The target was a bacterial maleate cis-trans isomerase, an enzyme that converts maleate to fumarate. The site lay across an exposed strand, the helices beside it and several surrounding loops. The binder was an 88-residue minibinder with a short strand followed by three helices.

Target sequence: MTESPIRVGVLVPSTDTTIEQELPALLGPGCSVHFARMRLPSVTEAGLAVMEDHALEAAALIADIDPSVVAFACTSGSFFRGAAHETALAERLAAVAGCPVVTTARAFAEAGRRRGRAMRLRTPYTQDVTILEQRYLESYDLNVVSSRSLGLSADQAIGRVDAATIAELAAGDDPAEALLLSCTNLPTRHLLADLERRFGLPVVTSNRATAEAVRRRLGIEDE

Starting binder sequence: DKAKIQEYSMAEVLAYYDAEDIKELIERKEEYLKELSKFIKNSSDKSSKEKAKIVKENFEDQLKEAKKALKKLKKSDKKSKKKKKKKS

Modelled complex:
């Protein structure tokens, strides 16, 4: 007698090995979560452009499940060309998917903004990609008070980052109001409570923010 | 390749920004500093005040770096315009 779950479509980098475990758990049993993959050769501007060329195809595939919402679930793929481009991409994807589209970088920025203005930014990316993200977040009236990265461009390596490295990355003595821990492929699900306790900050991850945005679009109460 | 923790100074970050980006950043930081100053003035909670003062100092340092970077870019623009006039 349970109601049929709400169908959520997710467009993910072909190299992501994390979000398929994290996002369904974050959304809970009321949502069924389904994935279409977009080729990602590397987490660089050039690799992200290649992935974007496949986004409409992936949206067409995921449209077959008749989803209520689709997430474009790559943080760097969402922000790397800026907020105006991200909005245009979301509109094109929504036209193909036949439903609203959320983008992970916007979800991430908005989740940070709901928690304050001063942000501790932590990414697995290279310097140039991390600085693109900082500029993107600043356009949402966020102030990045500290920035730290792992210098990785191979998404396979990002997916293998261990808990000790994530905890070291997340550290800081800055006056942040929230920790922004970026990337859908960074495996953080089992660390969130410990990180929040250790640093006394709310932790916003790309996957947690994406789940929040999906729930908001579906009218599902966060509590 | 291998994960290596990297931190970036404000100067290193700002080197990626053009003058318009830095002007917008300065404006946002100045607006927020005004809000922080108001909060510090009006708050009765010692713990919140002290945290806000630390945030304010950090933003003042960042603002100083942003203004320095903007000034450096304006000098570079004047140098480029002088080179163009000499060539023409």
């Amino acid at each position: 007698m349970t109601e049929s779950p709400i169908r959520v479509g997710v467009l993910v980098p072909s190299t992501d090995t994390t979000i398929e475990q994290e996002l369904p758990a974050l959304l809970g049993p009321g949502c069924s979560v389904h994935f279409a993959r977009m080729r990602l050769p590397s987490v660089t501007e050039a690799g992200l452009a290649v992935m974007e060329d496949h986004a409409l195809e992936a949206a067409a595939l995921i449209a077959d499940i008749d989803p209520s919402v689709v997430a474009f679930a790559c943080t760097s793929g969402s922000f790397f060309r800026g907020a105006a481009h991200e909005t245009a991409l979301a509109e094109r994807l929504a036209a193909v998917a036949g439903c609203p589209v959320v983008t992970t970088a916007r979800a991430f920025a908005e989740a940070g903004r709901r928690r304050g203005r001063a942000m501790r930014l932590r990414t697995p990316y290279t310097q140039d990609v991390t600085i693109l993200e900082q500029r993107y977040l600043e356009s949402y009236d966020l102030n990045v008070v500290s920035s730290r990265s792992l210098g990785l461009s191979a998404d396979q390596a990002i997916g293998r980052v261990d808990a000790a490295t994530i905890a070291e990355l997340a550290a800081g003595d800055d006056p942040a109001e929230a920790l922004l821990l970026s990337c859908t492929n960074l495996p953080t699900r089992h660390l969130l409570a410990d990180l929040e306790r250790r640093f006394g900050l709310p932790v916003v991850t790309s996957n947690r923010a994406t789940a929040e945005a999906v729930r908001r679009r579906l009218g599902i109460e966060d509590e | 390749d291998k994960a290596k923790i990297q931190e970036y100074s404000m100067a290193e970050v700002l080197a990626y920004y053009d003058a318009e980006d830095i002007k917008e950043l300065i404006e946002r930081k100045e607006e927020y500093l005004k809000e922080l100053s108001k909060f510090i003035k009006n708050s009765s909670d010692k713990s919140s005040k002290e945290k806000a003062k630390i945030v304010k100092e950090n933003f003042e340092d960042q603002l100083k770096e942003a203004k320095k970077a903007l000034k450096k870019l304006k000098k570079s623009d004047k140098k480029s315009k002088k080179k163009k006039k000499k060539k023409s």

Every structure and outcome here reflects how a prediction model saw the interface, and none was measured in a laboratory.

In the starting model, the binder's strand paired with the target backbone at Ser149 and Leu150. Its first two helices and their connecting loop lay along the target helix bearing Ile131, Arg135 and Glu138, while its third helix crossed the target's Ala118, Val145 and Pro175. Each mutant was compared with the parent, meaning the best design up to that point.

The V55I mutant was expected to be a stronger binder than the starting design. Val55, in the binder's third helix, had rested against the target's Pro175. Isoleucine kept that contact and also reached Ala118, while the binder's Lys51 gained a hydrogen bond to the backbone of the target's Ala176. The extra carbon probably filled the space between two nonpolar side chains more completely. This mutant became the parent.

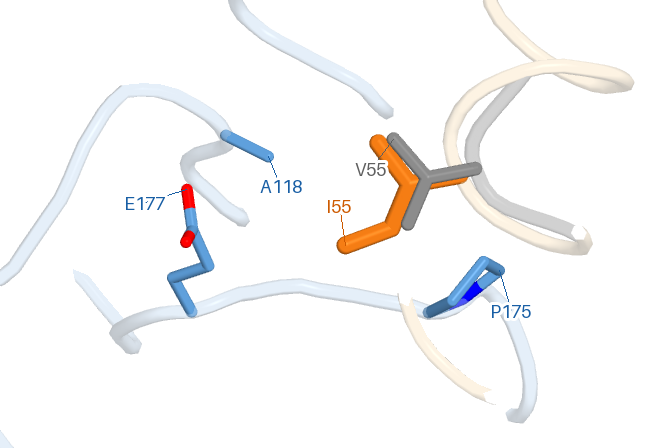
V55I beside the target's Ala118, Pro175 and Glu177, with the old side chain in gray, the new one in orange and target residues in blue. Here and below, any dashes link polar atoms that lie close in one sampled model; the text goes by what most predictions agree on, which may be fewer bonds.

K85R left predicted binding essentially unchanged. Position 85 lay near the far end of the third helix, where neither lysine nor arginine made lasting contact with the target. The parent was retained.

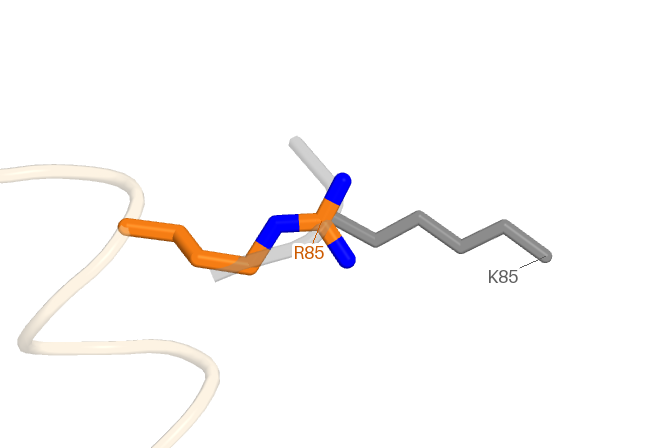
K85R, with the old binder overlaid on the new pose and no target residue near enough to draw.

With Y32F, in the second helix, the expected affinity stayed about level. Tyr32 had packed against the target's Arg117 and hydrogen-bonded to Glu177. Phenylalanine lost that bond along with the hydroxyl, but stayed against Arg117 and also touched Asn143. The hydroxyl thus seemed dispensable, though removing it brought no advantage, and tyrosine stayed.

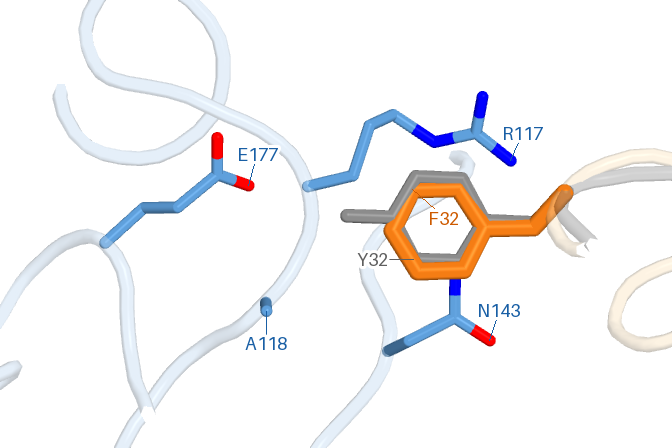
Y32F with the target's Arg117, Ala118, Asn143 and Glu177.

D1Q gave a binder expected to be about as strong as the parent. At the binder's N-terminus, Asp1 lay against the target's Leu152 and Ala154 and hydrogen-bonded to the backbone of Ser153 and Ala154. Glutamine preserved all this and added a further bond to Ser153. A bond at an exposed chain end competes with water, which may be why it added so little. The substitution was not kept.

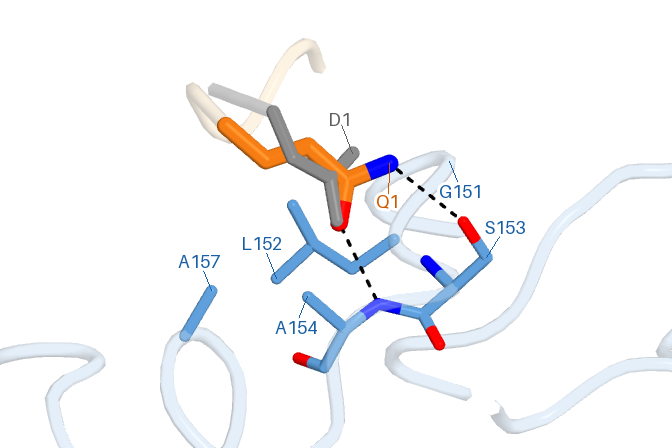
D1Q near the target's Leu152, Ser153 and Ala154.

For Q6R, the prediction was no appreciable change in binding. Gln6 paired with the target's Ser149 through the backbone, and arginine did the same while also hydrogen-bonding to Gln127. Further along the binder's strand, Tyr8 gained a backbone bond to the target's Ser147, but Glu7 came close to the target's similarly charged Asp174. These gains and the repulsion may have cancelled, and Gln6 remained.

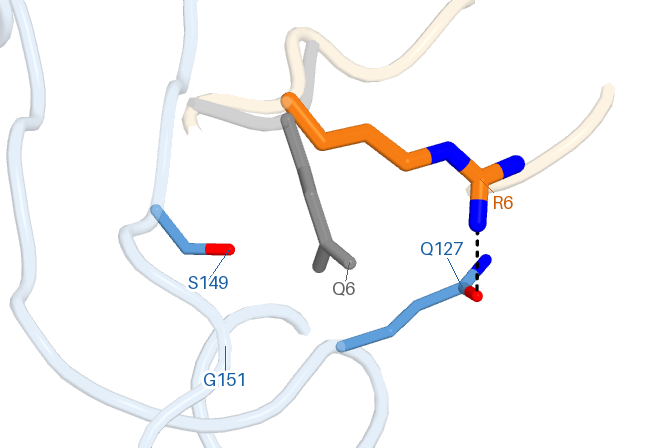
Q6R with the target's Gln127, Ser149 and Gly151.

The K51H mutant was expected to be a weaker binder and was discarded. Lys51, in the third helix, hydrogen-bonded to the backbone of the target's Ala176, and so did the histidine. Histidine is shorter, stiffer and mostly uncharged, but with the same bond present in both models, the contacts did not explain the loss.

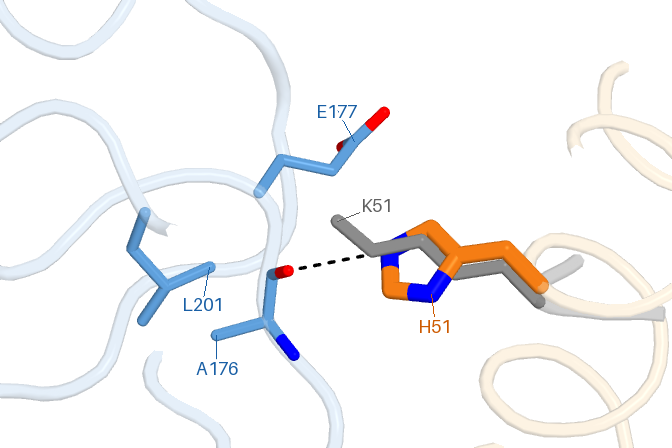
K51H near the target's Ala176, Glu177 and Leu201.

K2M made no real difference to the expected affinity. Lys2, in the binder's N-terminal loop, only grazed the target's Leu150 and Leu152. Methionine might have suited those leucines chemically, but it engaged them no more closely, and the parent stood.

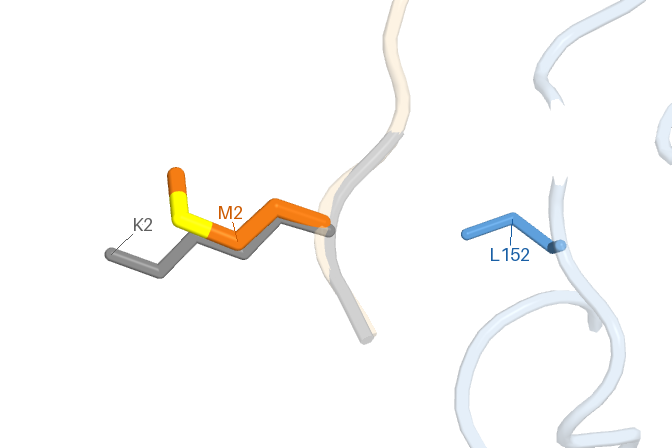
K2M beside the target's Leu152.

Y17Q produced what was expected to be a much weaker binder. Tyr17, in the loop between the first two helices, had lain against the target's Arg135 and Glu138 and hydrogen-bonded to the glutamate. Glutamine still touched Arg135 but lost Glu138 altogether, and a new contact between the binder's Ile55 and the target's Glu177 did not compensate. Tyrosine probably fitted because its ring could cover the aliphatic stems of both charged residues while its hydroxyl met the carboxylate. The mutant was dropped.

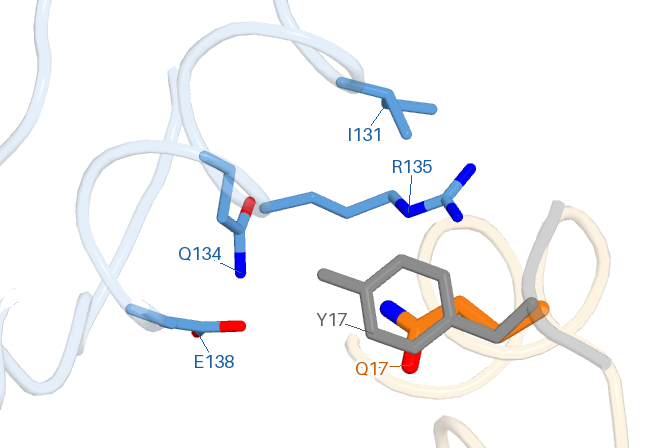
Y17Q against the target's Ile131, Gln134, Arg135 and Glu138.

The K2Q mutant was expected to bind much as the parent did, and was not adopted. Like lysine, glutamine merely brushed the target's Leu150 and Leu152. Charged, nonpolar and neutral polar side chains had now all behaved alike here, suggesting that this side chain contributed little.

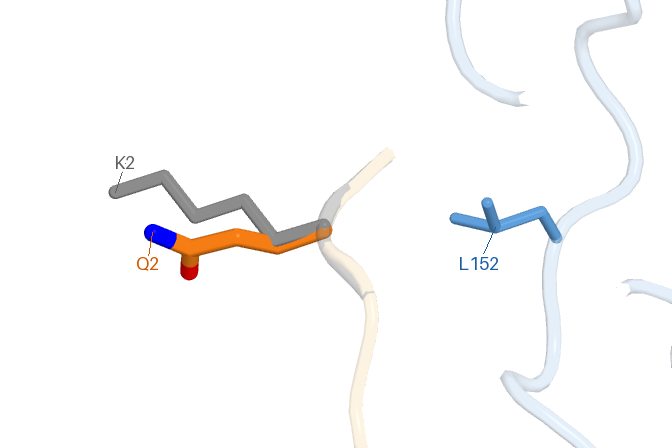
K2Q beside the target's Leu152.

With Y17K, a weaker binder was expected. Lysine formed a salt bridge with the target's Glu138 but gave up the tyrosine's packing on both that residue and Arg135. Neighboring contacts also loosened: the binder's Val13, Tyr16 and Leu25 lost their packing on the target's Ile131, Asp128 and Glu138, respectively. In exchange, the binder's Tyr8 and Tyr16 gained hydrogen bonds to the target's Ser147 and Gln127, and its Arg28 met Asp141. Keeping a polar link to Glu138 may explain why lysine cost less than glutamine, but charge pairing apparently could not replace the ring. Tyr17 stayed.

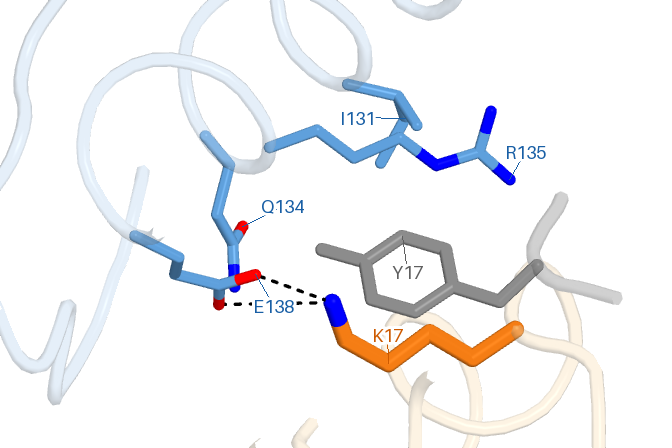
Y17K against the target's Ile131, Gln134, Arg135 and Glu138.

N58I was expected to make the binder stronger. Asn58, roughly a helical turn from Ile55, had made only glancing contact with the target's Val145, whereas isoleucine packed against it. The binder's Asp21 and Lys51 also gained packing on the target's Arg135 and Ala176, respectively, while its Tyr32 and Gln62 lost hydrogen bonds to the target's Glu177 and the Val145 backbone. A valine side chain offers an amide nothing to bond with, so the gain plausibly came from giving it a nonpolar partner. This mutant, carrying both V55I and N58I, became the parent.

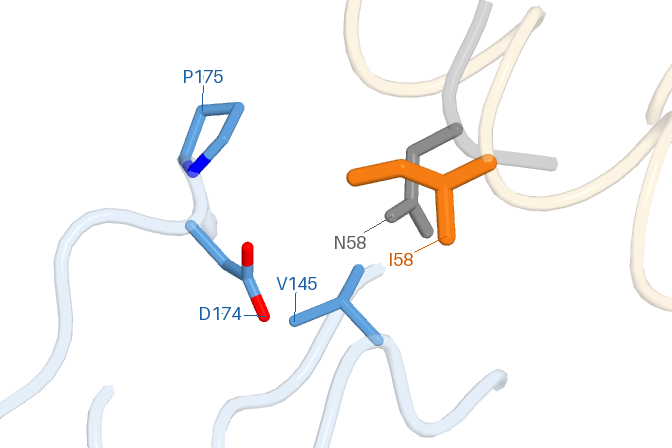
N58I with the target's Val145, Asp174 and Pro175.

Predicted affinity held roughly steady with K51F. In this parent, Lys51 packed on the target's Pro175 and Ala176 and bonded to the Ala176 backbone. Phenylalanine lost the bond but extended the packing to Glu177, perhaps an even trade. Since an uncharged ring was tolerated, loss of charge alone seemed an unlikely explanation for the histidine result. Lysine was retained.

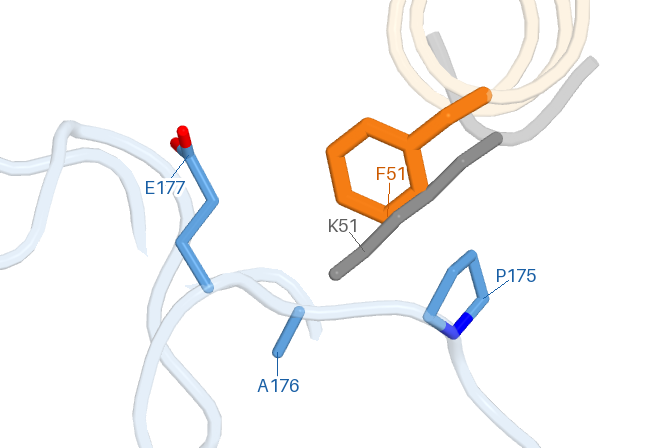
K51F beside the target's Pro175, Ala176 and Glu177.

The I5V mutant was expected to be neither stronger nor weaker. Ile5, just before the binder's strand, sat against the target's Arg148, Glu168 and Leu169, and valine reached the same residues. The smaller branched side chain seemed sufficient, but it was not carried forward.

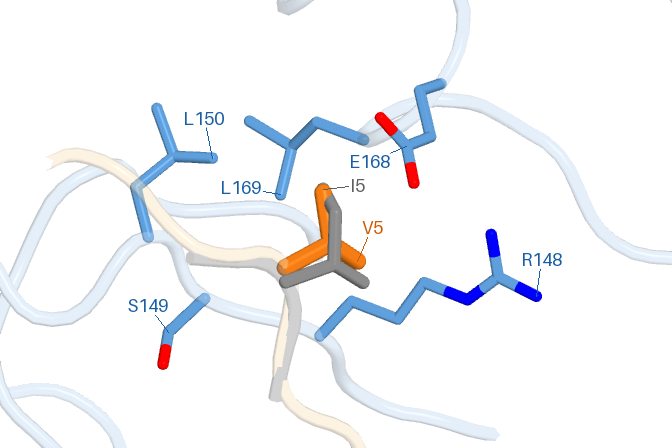
I5V among the target's Arg148, Leu150, Glu168 and Leu169.

E31D had no evident effect on predicted binding. Neither acid at this position in the second helix held a contact with the target, so the parent was left as it was.

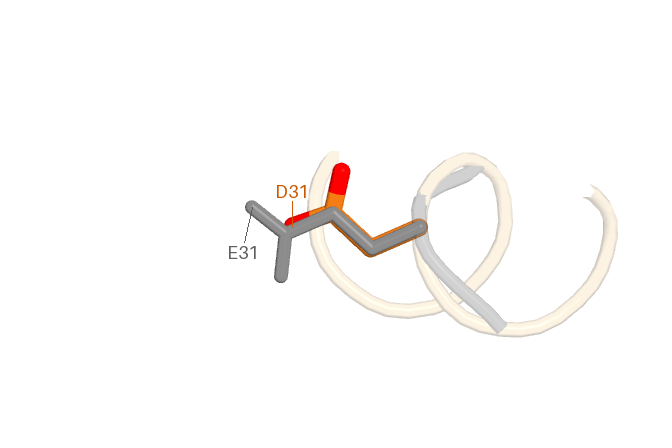
E31D, with no target residue near enough to draw.

With E7D, the expected strength of binding was about the same. Glu7, on the binder's strand, both packed against the target's Arg148 and formed a salt bridge with it. The shorter aspartate kept the bridge but lost the packing, while the binder's Tyr8 and Gln62 gained bonds to the target backbone at Ser147 and Val145. With no net benefit, Glu7 remained.

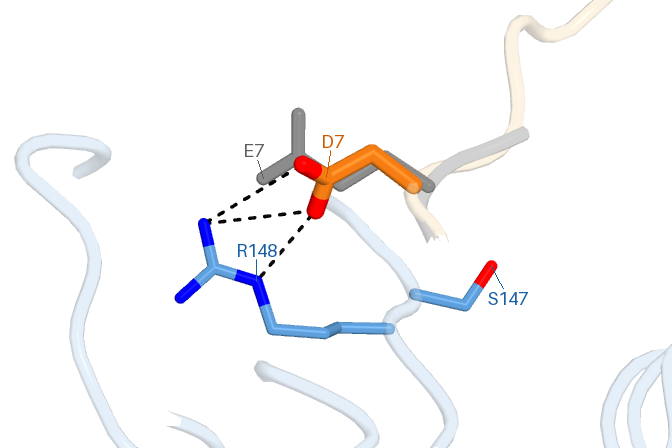
E7D with the target's Ser147 and Arg148.

S48K yielded a binder expected to match the parent. Ser48, in the third helix, had no persistent contact with the target, and the longer, charged lysine found none either. It was set aside.

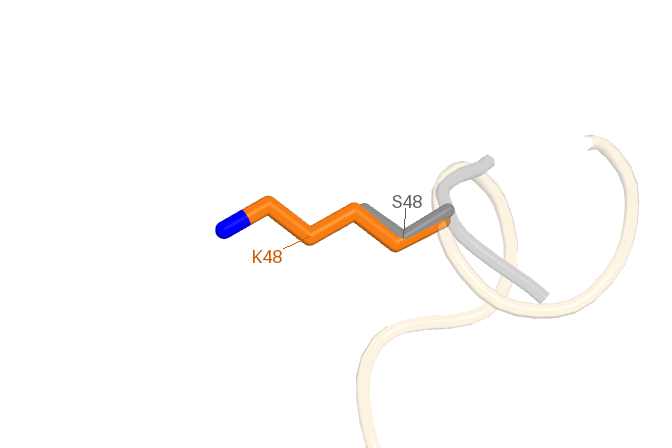
S48K, with no target residue near enough to draw.

For E7H, the expected affinity hardly moved. Histidine packed against the target's Arg148 and replaced the salt bridge with a hydrogen bond. Taken with the aspartate, this suggested that several polar partners could serve the arginine and that a negative charge was not essential. The parent was kept.

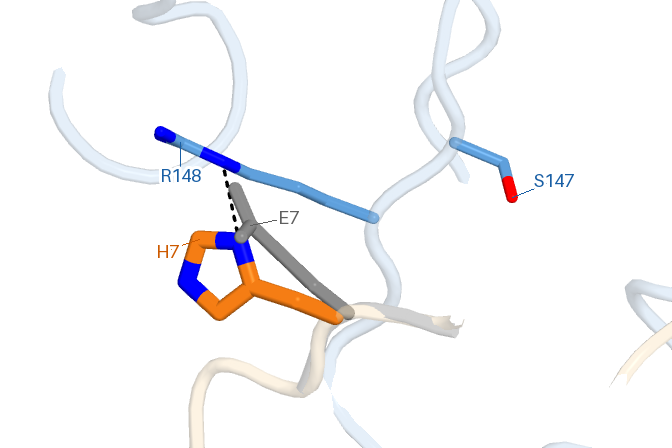
E7H with the target's Ser147 and Arg148.

K85R, now on the parent with both isoleucines, was expected to leave binding about where it was. Position 85 again lay clear of the target. The binder's distant Arg28 lost its hydrogen bond to the backbone of the target's Glu138, without evident cost, and the substitution was not taken up.

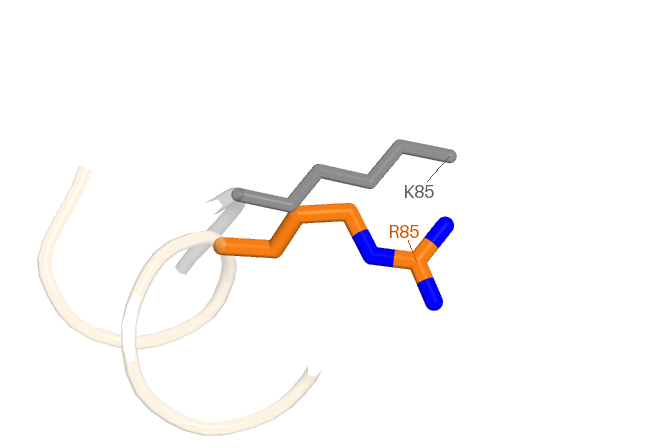
K85R, shown without target residues because none lay close enough.

The best design overall carried V55I and N58I. It was expected to be a much stronger binder than the starting design, and its interface was modelled with confidence.

Final binder sequence: DKAKIQEYSMAEVLAYYDAEDIKELIERKEEYLKELSKFIKNSSDKSSKEKAKIIKEIFEDQLKEAKKALKKLKKSDKKSKKKKKKKS

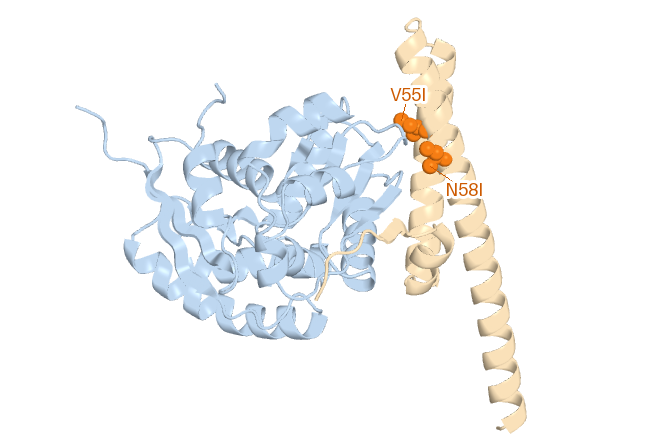
The final complex, with the target in pale blue, the binder in pale orange and the side chains changed by V55I and N58I as orange spheres.

For this target, the predictions favored nonpolar packing over the surface formed by Ala118, Val145 and Pro175, with isoleucine at binder positions 55 and 58, alongside the untested Ile54 and Phe59. They favored tyrosine at binder position 17, covering the target's Arg135 and Glu138 and bonding to the latter. The binder's backbone pairing with the target's Ser149 and Leu150 persisted, with a branched nonpolar residue at position 5 and a polar partner for the target's Arg148 at position 7. Either tyrosine or phenylalanine served at binder position 32, and lysine or phenylalanine at 51. The substitutions to avoid were glutamine or lysine at 17 and histidine at 51, while extra hydrogen bonds at 1 and 6, and changes at 2, 31, 48 and 85, offered no predicted gain.